The starting design is a 74-residue minibinder aimed at a nucleoside 2-deoxyribosyltransferase from Pseudomonadota, and the model cannot settle on where it sits. All structures and effects here are computed, by comparing predicted interfaces, and none is measured.

Target: MHIPRRGFGPFAHSHWAIKDANLFKVLLAEWREPVRLPVVFQLDSPQRVRPNLLSAMMPFAGFDAVWGAIQRAATSNGMESGRADNRWDHPAIIQDVVALIDQAAIVVCDCTGKNANVFYEMGIAHALGKEVIIITQNPIDIPFDIAHLRHIRYLGNEQGVRQLEADLADRIAALRAFALP

Starting design: QPPPLFTQEDVAEVIRENGLEELLATFPPDEPPPILVIQKGEVQVVPHPDITEEQRRILARLKELVEERIRRKQ

This is the structural model for those sequences.
């Protein structure tokens, strides 16, 4: 019995063609490699939470202005901020990212562009019960399972980044006021 | 600094011993893999975008097997 070829004629775009070819190979091959294993984090020696740390999980290239807005919003609330290189192909970088999330009082996650590493980092933050502020330039980039959660949409231009700073500052202030006794 | 009690390699062994490699065949390389967070012997499975019901059941089974393996190592 043959595995039927999938006709994706309406999807002649290069991205669809590449994905179609990979799926086709998987369906036709009796191949056992490579197997993509789950990523494992063990937190049995938890870091002390730093009550004034805000950690940002975001795309790196092209986002310096957005990072600046996050830093200023944190500073205006008396918080320090941290950002780590989120290239998950380096074990030391992974360890730094996990520590930055684990120590954080607030985590900001920018879903713009559906960056897979940001999705990992957001998942870790949620599993650890962190206060997560979701921001994005495009709400469709937010994963479906969490699309019901509150988020801040911002435009990627200069005016939009200034508005983001103000909206973030307000959200941070609200979260900190709620946490005070 | 104490070494981790349960490693990436230990999870890979659990997968192989229990025939769960099919889990990985359903996660294309251009999508995030599943994430397990282990704390105090408990395993949390971080939600993966757009998972199927079958994938969800496999991850739930993996969680139970990893938790059992952790208990036996302690």
């Amino acid at each position: 019995m043959h595995i039927p070829r999938r006709g994706f004629g309406p999807f002649a775009h290069s991205h669809w063609a590449i994905k179609d070819a990979n799926l086709f190979k998987v369906l036709l091959a009796e191949w056992r490699e490579p197997v993509r294993l789950p990523v494992v984090f063990q937190l049995d020696s938890p870091q002390r939470v730093r009550p004034n740390l805000l950690s940002a999980m975001m795309p790196f290239a092209g986002f310096d202005a957005v990072w600046g807005a996050i830093q200023r919003a944190a500073t205006s609330n008396g918080m320090e901020s941290g950002r780590a290189d989120n290239r998950w192909d380096h074990p030391a970088i992974i360890q730094d990212v996990v520590a930055l999330i684990d120590q954080a009082a607030i985590v900001v996650c920018d879903c713009t562009g559906k960056n897979a590493n940001v999705f990992y980092e957001m998942g870790i933050a949620h599993a650890l019960g962190k206060e997560v502020i979701i921001i994005t330039q495009n709400p469709i980039d937010i994963p479906f399972d969490i699309a019901h959660l509150r988020h801040i949409r911002y435009l990627g231009n200069e005016q939009g980044v200034r508005q983001l700073e103000a909206d973030l500052a307000d959200r941070i202030a609200a979260l900190r006021a709620f946490a005070l006794p | 600094q104490p070494p981790p009690l349960f490693t990436q390699e230990d999870v890979a062994e659990v997968i192989r011993e229990n025939g769960l490699e099919e889990l990985l065949a359903t996660f294309p390389p251009d999508e995030p893999p599943p994430i397990l967070v282990i704390q105090k012997g408990e395993v949390q499975v971080v939600p993966h975008p757009d998972i199927t019901e079958e994938q969800r059941r496999i991850l739930a089974r993996l969680k139970e097997l990893v938790e059992e393996r952790i208990r036996r190592k302690q």

Substitutions are always in the binder. Each design modifies the baseline, the best design up to that point.

## Design 1

What does Pro34→Ile/Val37→Leu/Leu62→Ile do to the starting design?

Result: It ranks better and becomes the baseline. The binder now has a defined position. In its first strand, Ile34 touches target Pro38 and pairs backbones with target Val39, while Leu37 rests against target Phe41, Leu43 and Leu128. Ile62, in the third helix, makes no lasting target contact. Removing proline plausibly helps strand pairing by supplying a backbone NH, but no substitution is tested alone.

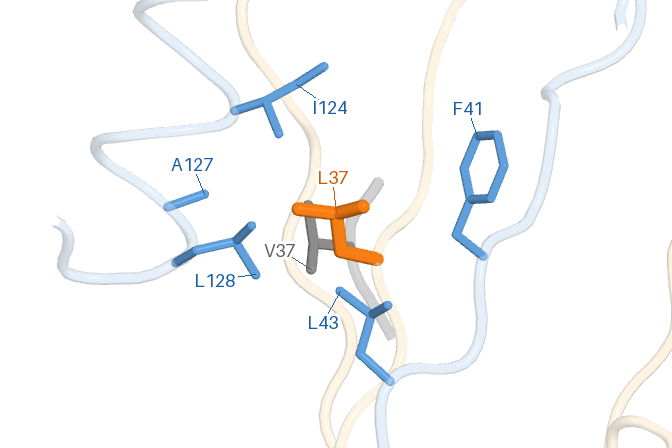
Val37→Leu near target Phe41, Leu43 and Leu128, with the old side chain gray, the new one orange and target residues blue. Here and below, any dashes link polar atoms that lie close in one sampled model; the text follows the consensus of the predictions, so the two can differ.

## Design 2

How does Gln8→Met/Pro29→Ile/Leu37→Ser fare?

Result: It comes out far behind in the prediction, with no reliable placement. In the baseline, Gln8 in the first helix hydrogen-bonds to the backbone of target Pro38 and Val40, and loop residue Pro29 bonds through its backbone to target Arg36. Methionine lacks glutamine's amide, and serine is small and polar for Leu37's hydrophobic patch. Either could contribute.

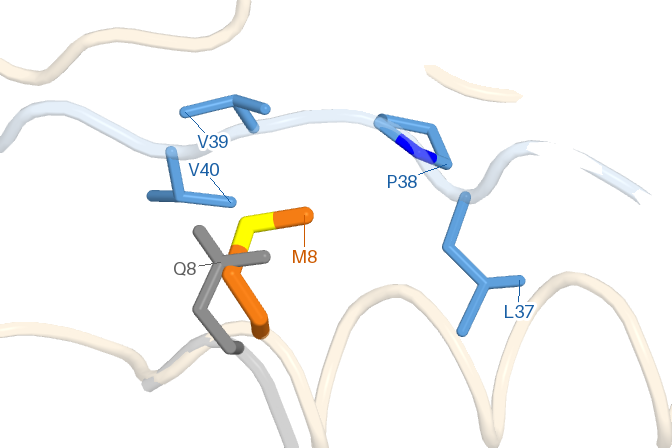
Gln8→Met on the baseline's pose, beside target Pro38, Val39 and Val40.

## Design 3

What follows from Ala25→Val, in the second helix?

Result: Predicted binding is much weaker, and the binder loses its defined position. Ala25 has no persistent target contact, so contacts do not explain this. Valine's branched side chain may suit the helix poorly.

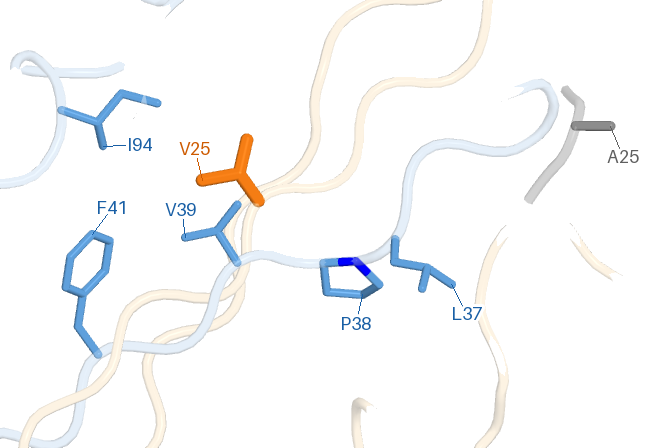
Ala25→Val on the baseline's pose, with target Leu37, Pro38 and Val39.

## Design 4

Where does Val11→Asp/Ile35→Lys/Val46→Phe rank?

Result: It ranks far worse, and its placement is uncertain. The baseline's Val11 touches target Pro38 and Val40, Ile35 touches target Phe41 and Trp88, and Val46, in the second strand, touches target Tyr120 and Ile124. Two charges and a bulky ring probably fit these nonpolar contacts badly, though their effects cannot be separated.

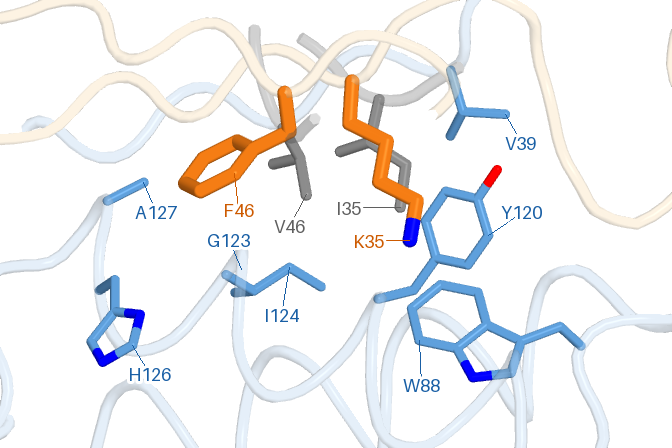
Ile35→Lys/Val46→Phe on the baseline's pose, with target Trp88, Tyr120 and Ile124.

## Design 5

What is the effect of Phe6→Leu, in the loop before the first helix?

Result: It is predicted to be tolerated, ranking about level, and the baseline stays. Phe6's backbone hydrogen bond to target Gln42 gives way to a glancing contact. Elsewhere, binder Pro32 gains a backbone bond to target Tyr120, and binder Leu36 loses touch with target Val40. The ring seems dispensable.

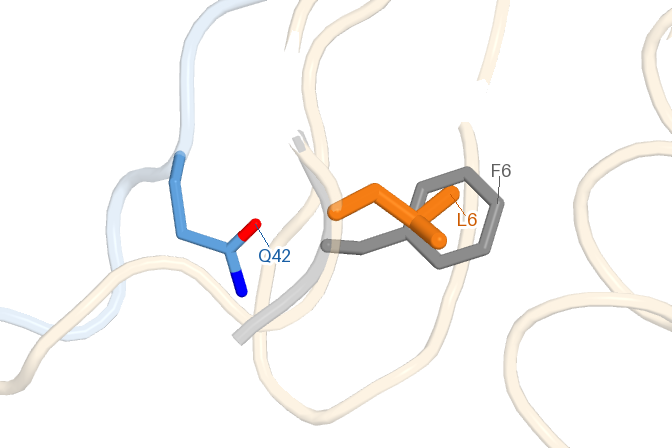
Phe6→Leu beside target Gln42.

## Design 6

How does Leu24→Glu/Ile35→Lys/Leu37→Ile compare?

Result: It is expected to be a much weaker binder, without a settled pose. Glutamate puts a charge where Leu24, in the second helix, meets target Val35. Lysine again replaces Ile35 beside the target's aromatic rings, and isoleucine reshapes the contact at 37. Lys35 is a reasonable suspect, but never appears alone.

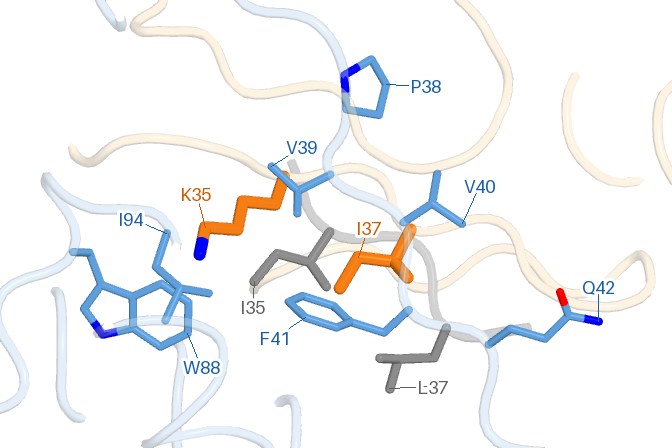
Ile35→Lys/Leu37→Ile on the baseline's pose, with target Phe41 and Trp88.

## Design 7

What happens with Leu36→Ala/Leu37→Ala?

Result: The pair is predicted to be severely damaging, leaving the binder unplaced. Leu36 lies against target Pro38 and Val40 and pairs backbones with target Val39 and Phe41, while Leu37 covers the neighboring hydrophobic patch. Alanine can still make backbone bonds, so the strand probably needs its side-chain bulk too.

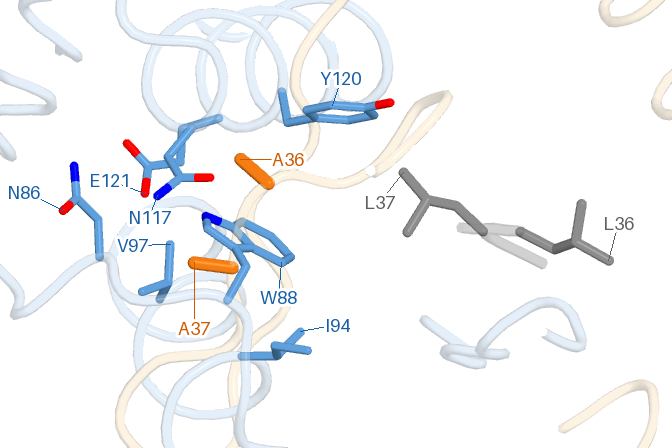
Leu36→Ala/Leu37→Ala on the baseline's pose, with target Trp88, Ile94 and Tyr120.

## Design 8

What does Ala25→Arg/Glu31→Arg/His48→Phe bring?

Result: It comes out ahead in the prediction and is the new baseline. Arg25 reaches target Arg32 and Val35 and hydrogen-bonds to the backbone of target Glu33. It brings like charges together, perhaps offset by a new salt bridge from binder Glu22 to target Arg32.

In the loops, Arg31 keeps Glu31's backbone bond to target Arg36 and adds contact with target Ala116. Phe48 meets target Tyr120 as histidine did, with a more hydrophobic ring. Binder Ile15 loses contact with target Pro38. The gain belongs to the set as a whole.

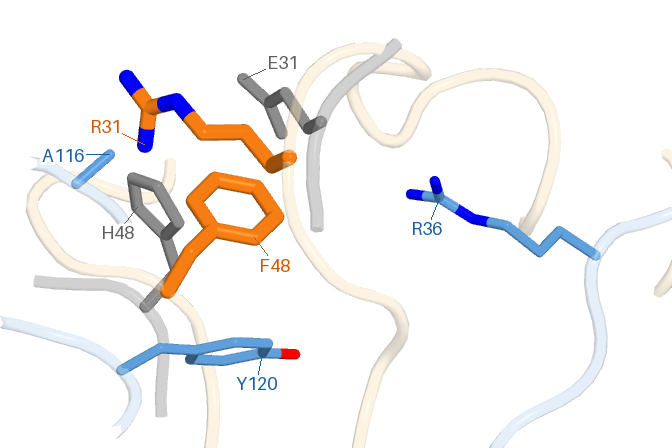
Glu31→Arg/His48→Phe with target Arg36, Ala116 and Tyr120.

## Design 9

How does Glu21→Gln/Leu36→Gln/Arg56→Met perform?

Result: It ranks far worse, and the model cannot place it reliably. In the baseline, Glu21 in the second helix touches target Val35, and Arg56 in the third only grazes target Asp145. Putting a polar amide at 36, against target Pro38 and Val40, is the likeliest cause, though unproven.

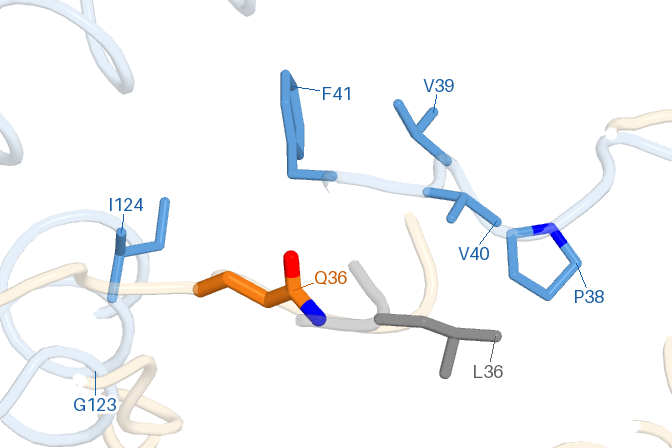
Leu36→Gln on the baseline's pose, with target Pro38, Val40 and Phe41.

## Design 10

What comes of Gln8→Leu/Arg31→Tyr?

Result: Predicted binding is weaker. Leu8 still touches target Val40 but cannot make glutamine's hydrogen bonds to the target backbone. Tyr31 keeps the backbone bond to target Arg36 and loses target Ala116. Binder Phe6 also loses its bond to target Gln42, Arg25 leaves target Val35, and Ile15 shifts from target Leu37 to Pro38. The missing amide may matter, but both substitutions cost contacts.

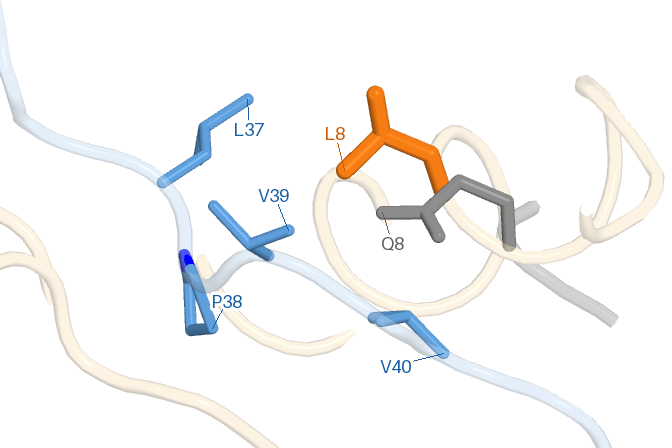
Gln8→Leu beside target Pro38, Val39 and Val40.

## Design 11

What does Arg25→Phe do?

Result: It is predicted to be highly damaging, and no dependable pose remains. Phenylalanine removes the charge clash with target Arg32, but cannot hydrogen-bond to target Glu33. That bond is not the whole explanation, since alanine supports a pose without it. With valine also faring badly, this position may disfavor hydrophobic side chains larger than alanine.

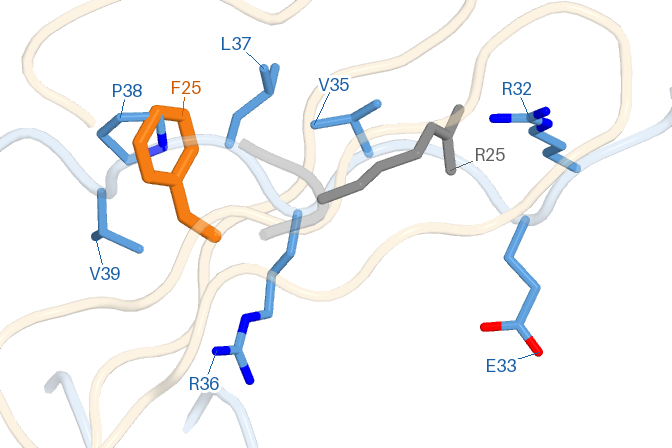
Arg25→Phe on the baseline's pose, with target Arg32, Glu33 and Val35.

## Design 12

Where does Gln39→Arg/Gln44→Met land?

Result: It is expected to be a stronger binder and takes over as the baseline. At the end of the first strand, Arg39 keeps glutamine's contact with target Leu43 and adds a salt bridge to target Asp102. In the second strand, Met44 gives up Gln44's contact and backbone-directed hydrogen bond with target Ala127 to lie against target Leu128. Both look like good chemical matches, and either may drive the gain.

Binder Phe6 and Pro32 add contacts. Meanwhile, binder Glu21 leaves target Val35, and binder Pro29 and Arg31 lose their backbone bonds to target Arg36.

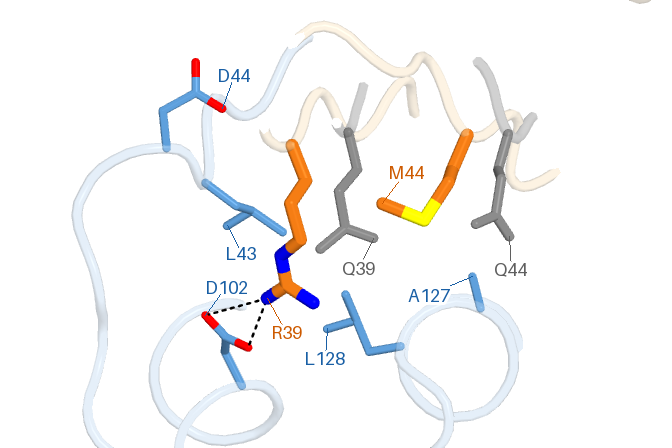
Gln39→Arg/Gln44→Met with target Leu43, Asp102, Ala127 and Leu128.

## Design 13

What is the outcome of Arg25→Ala/Ile38→Asn/Phe48→His?

Result: It falls far behind in the prediction, and the pose shifts. Ile38 touches target Val40 and Gln42 and pairs backbones with target Phe41 and Leu43, whereas Asn38 only brushes target Leu43. His48 merely skims target Tyr120, where Phe48 also reaches target Ala116 and Phe119. Ala25 trades arginine's contacts for a backbone bond to target Arg36. Asparagine, a poor strand former, may loosen the pairing, but two earlier substitutions are reversed at the same time.

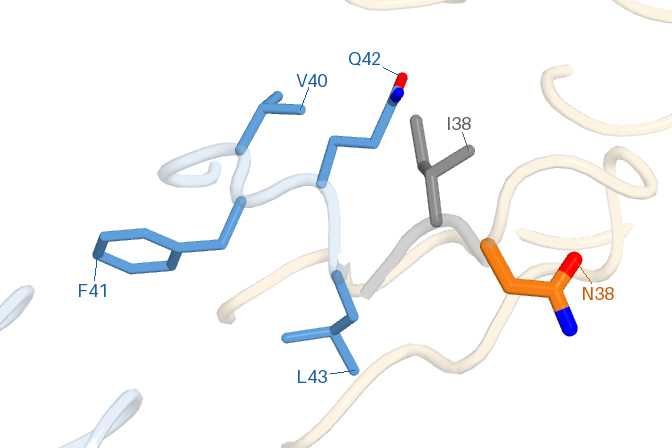
Ile38→Asn beside target Val40, Phe41, Gln42 and Leu43.

## Design 14

How does Val11→Leu, in the first helix, compare?

Result: It ranks worse. Leu11 touches the same target residues as valine, Pro38 and Val40, but binder Leu36 loses contact with target Pro38. The longer side chain may crowd this shared surface.

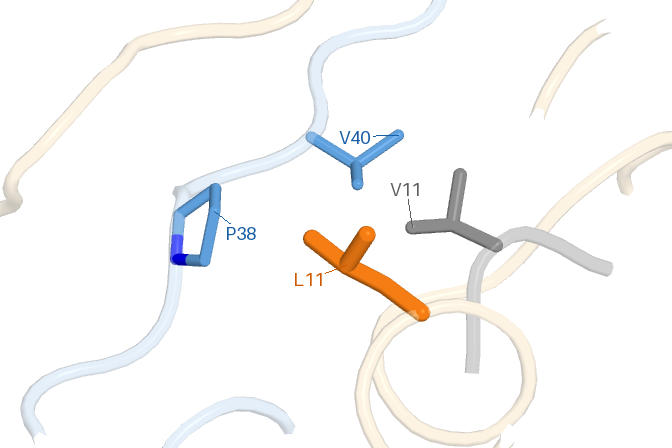
Val11→Leu beside target Pro38 and Val40.

## Design 15

What follows from Leu59→Ala, in the third helix?

Result: It is predicted to be advantageous and is kept. Neither residue has a lasting target contact, and binder Pro32 loses touch with target Arg36. The contacts do not explain the gain, which may arise within the binder's own fold.

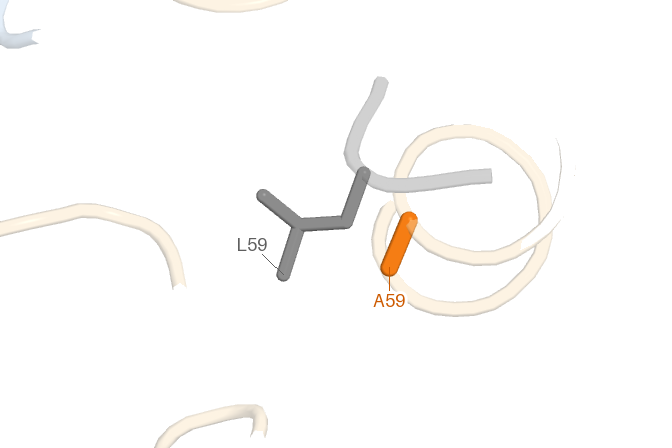
Leu59→Ala, with no target residue close enough to draw.

## What the target favors

Design 15 is the best overall, ranking far better than the start, with a confidently predicted interface. It carries Pro34→Ile/Val37→Leu/Leu62→Ile, Ala25→Arg/Glu31→Arg/His48→Phe, Gln39→Arg/Gln44→Met and Leu59→Ala.

Final design: QPPPLFTQEDVAEVIRENGLEELLRTFPPDRPPIILLIRKGEVMVVPFPDITEEQRRIAARIKELVEERIRRKQ

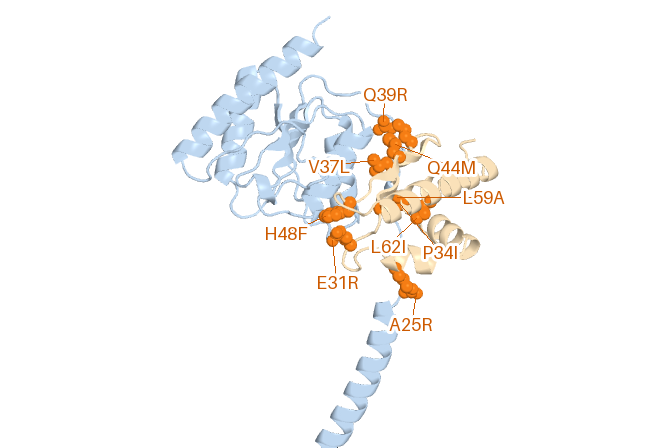
The final complex, with the target pale blue, the binder pale orange and side chains that differ from the start as orange spheres.

The predictions favor a hydrophobic binder strand, Ile34 through Ile38, paired with the target backbone at Val39, Phe41 and Leu43. Binder Leu36 and a compact Val11 cover target Pro38 and Val40. Binder Ile35, Leu37, Met44, Val46 and Phe48 supply nonpolar surface for target Phe41, Trp88 and the helix running from Ala116 to Leu128.

Around that core, the favored designs use polar side chains with specific partners. Binder Gln8 and Arg25 bond to the target backbone, and binder Arg39 and Arg56 pair with target Asp102 and Asp145, respectively.

The predictions argue against valine or phenylalanine at binder position 25 and leucine at 11, each tested alone. They also disfavor small, polar or charged replacements at binder positions 35 to 38, although that evidence comes only from combined substitutions.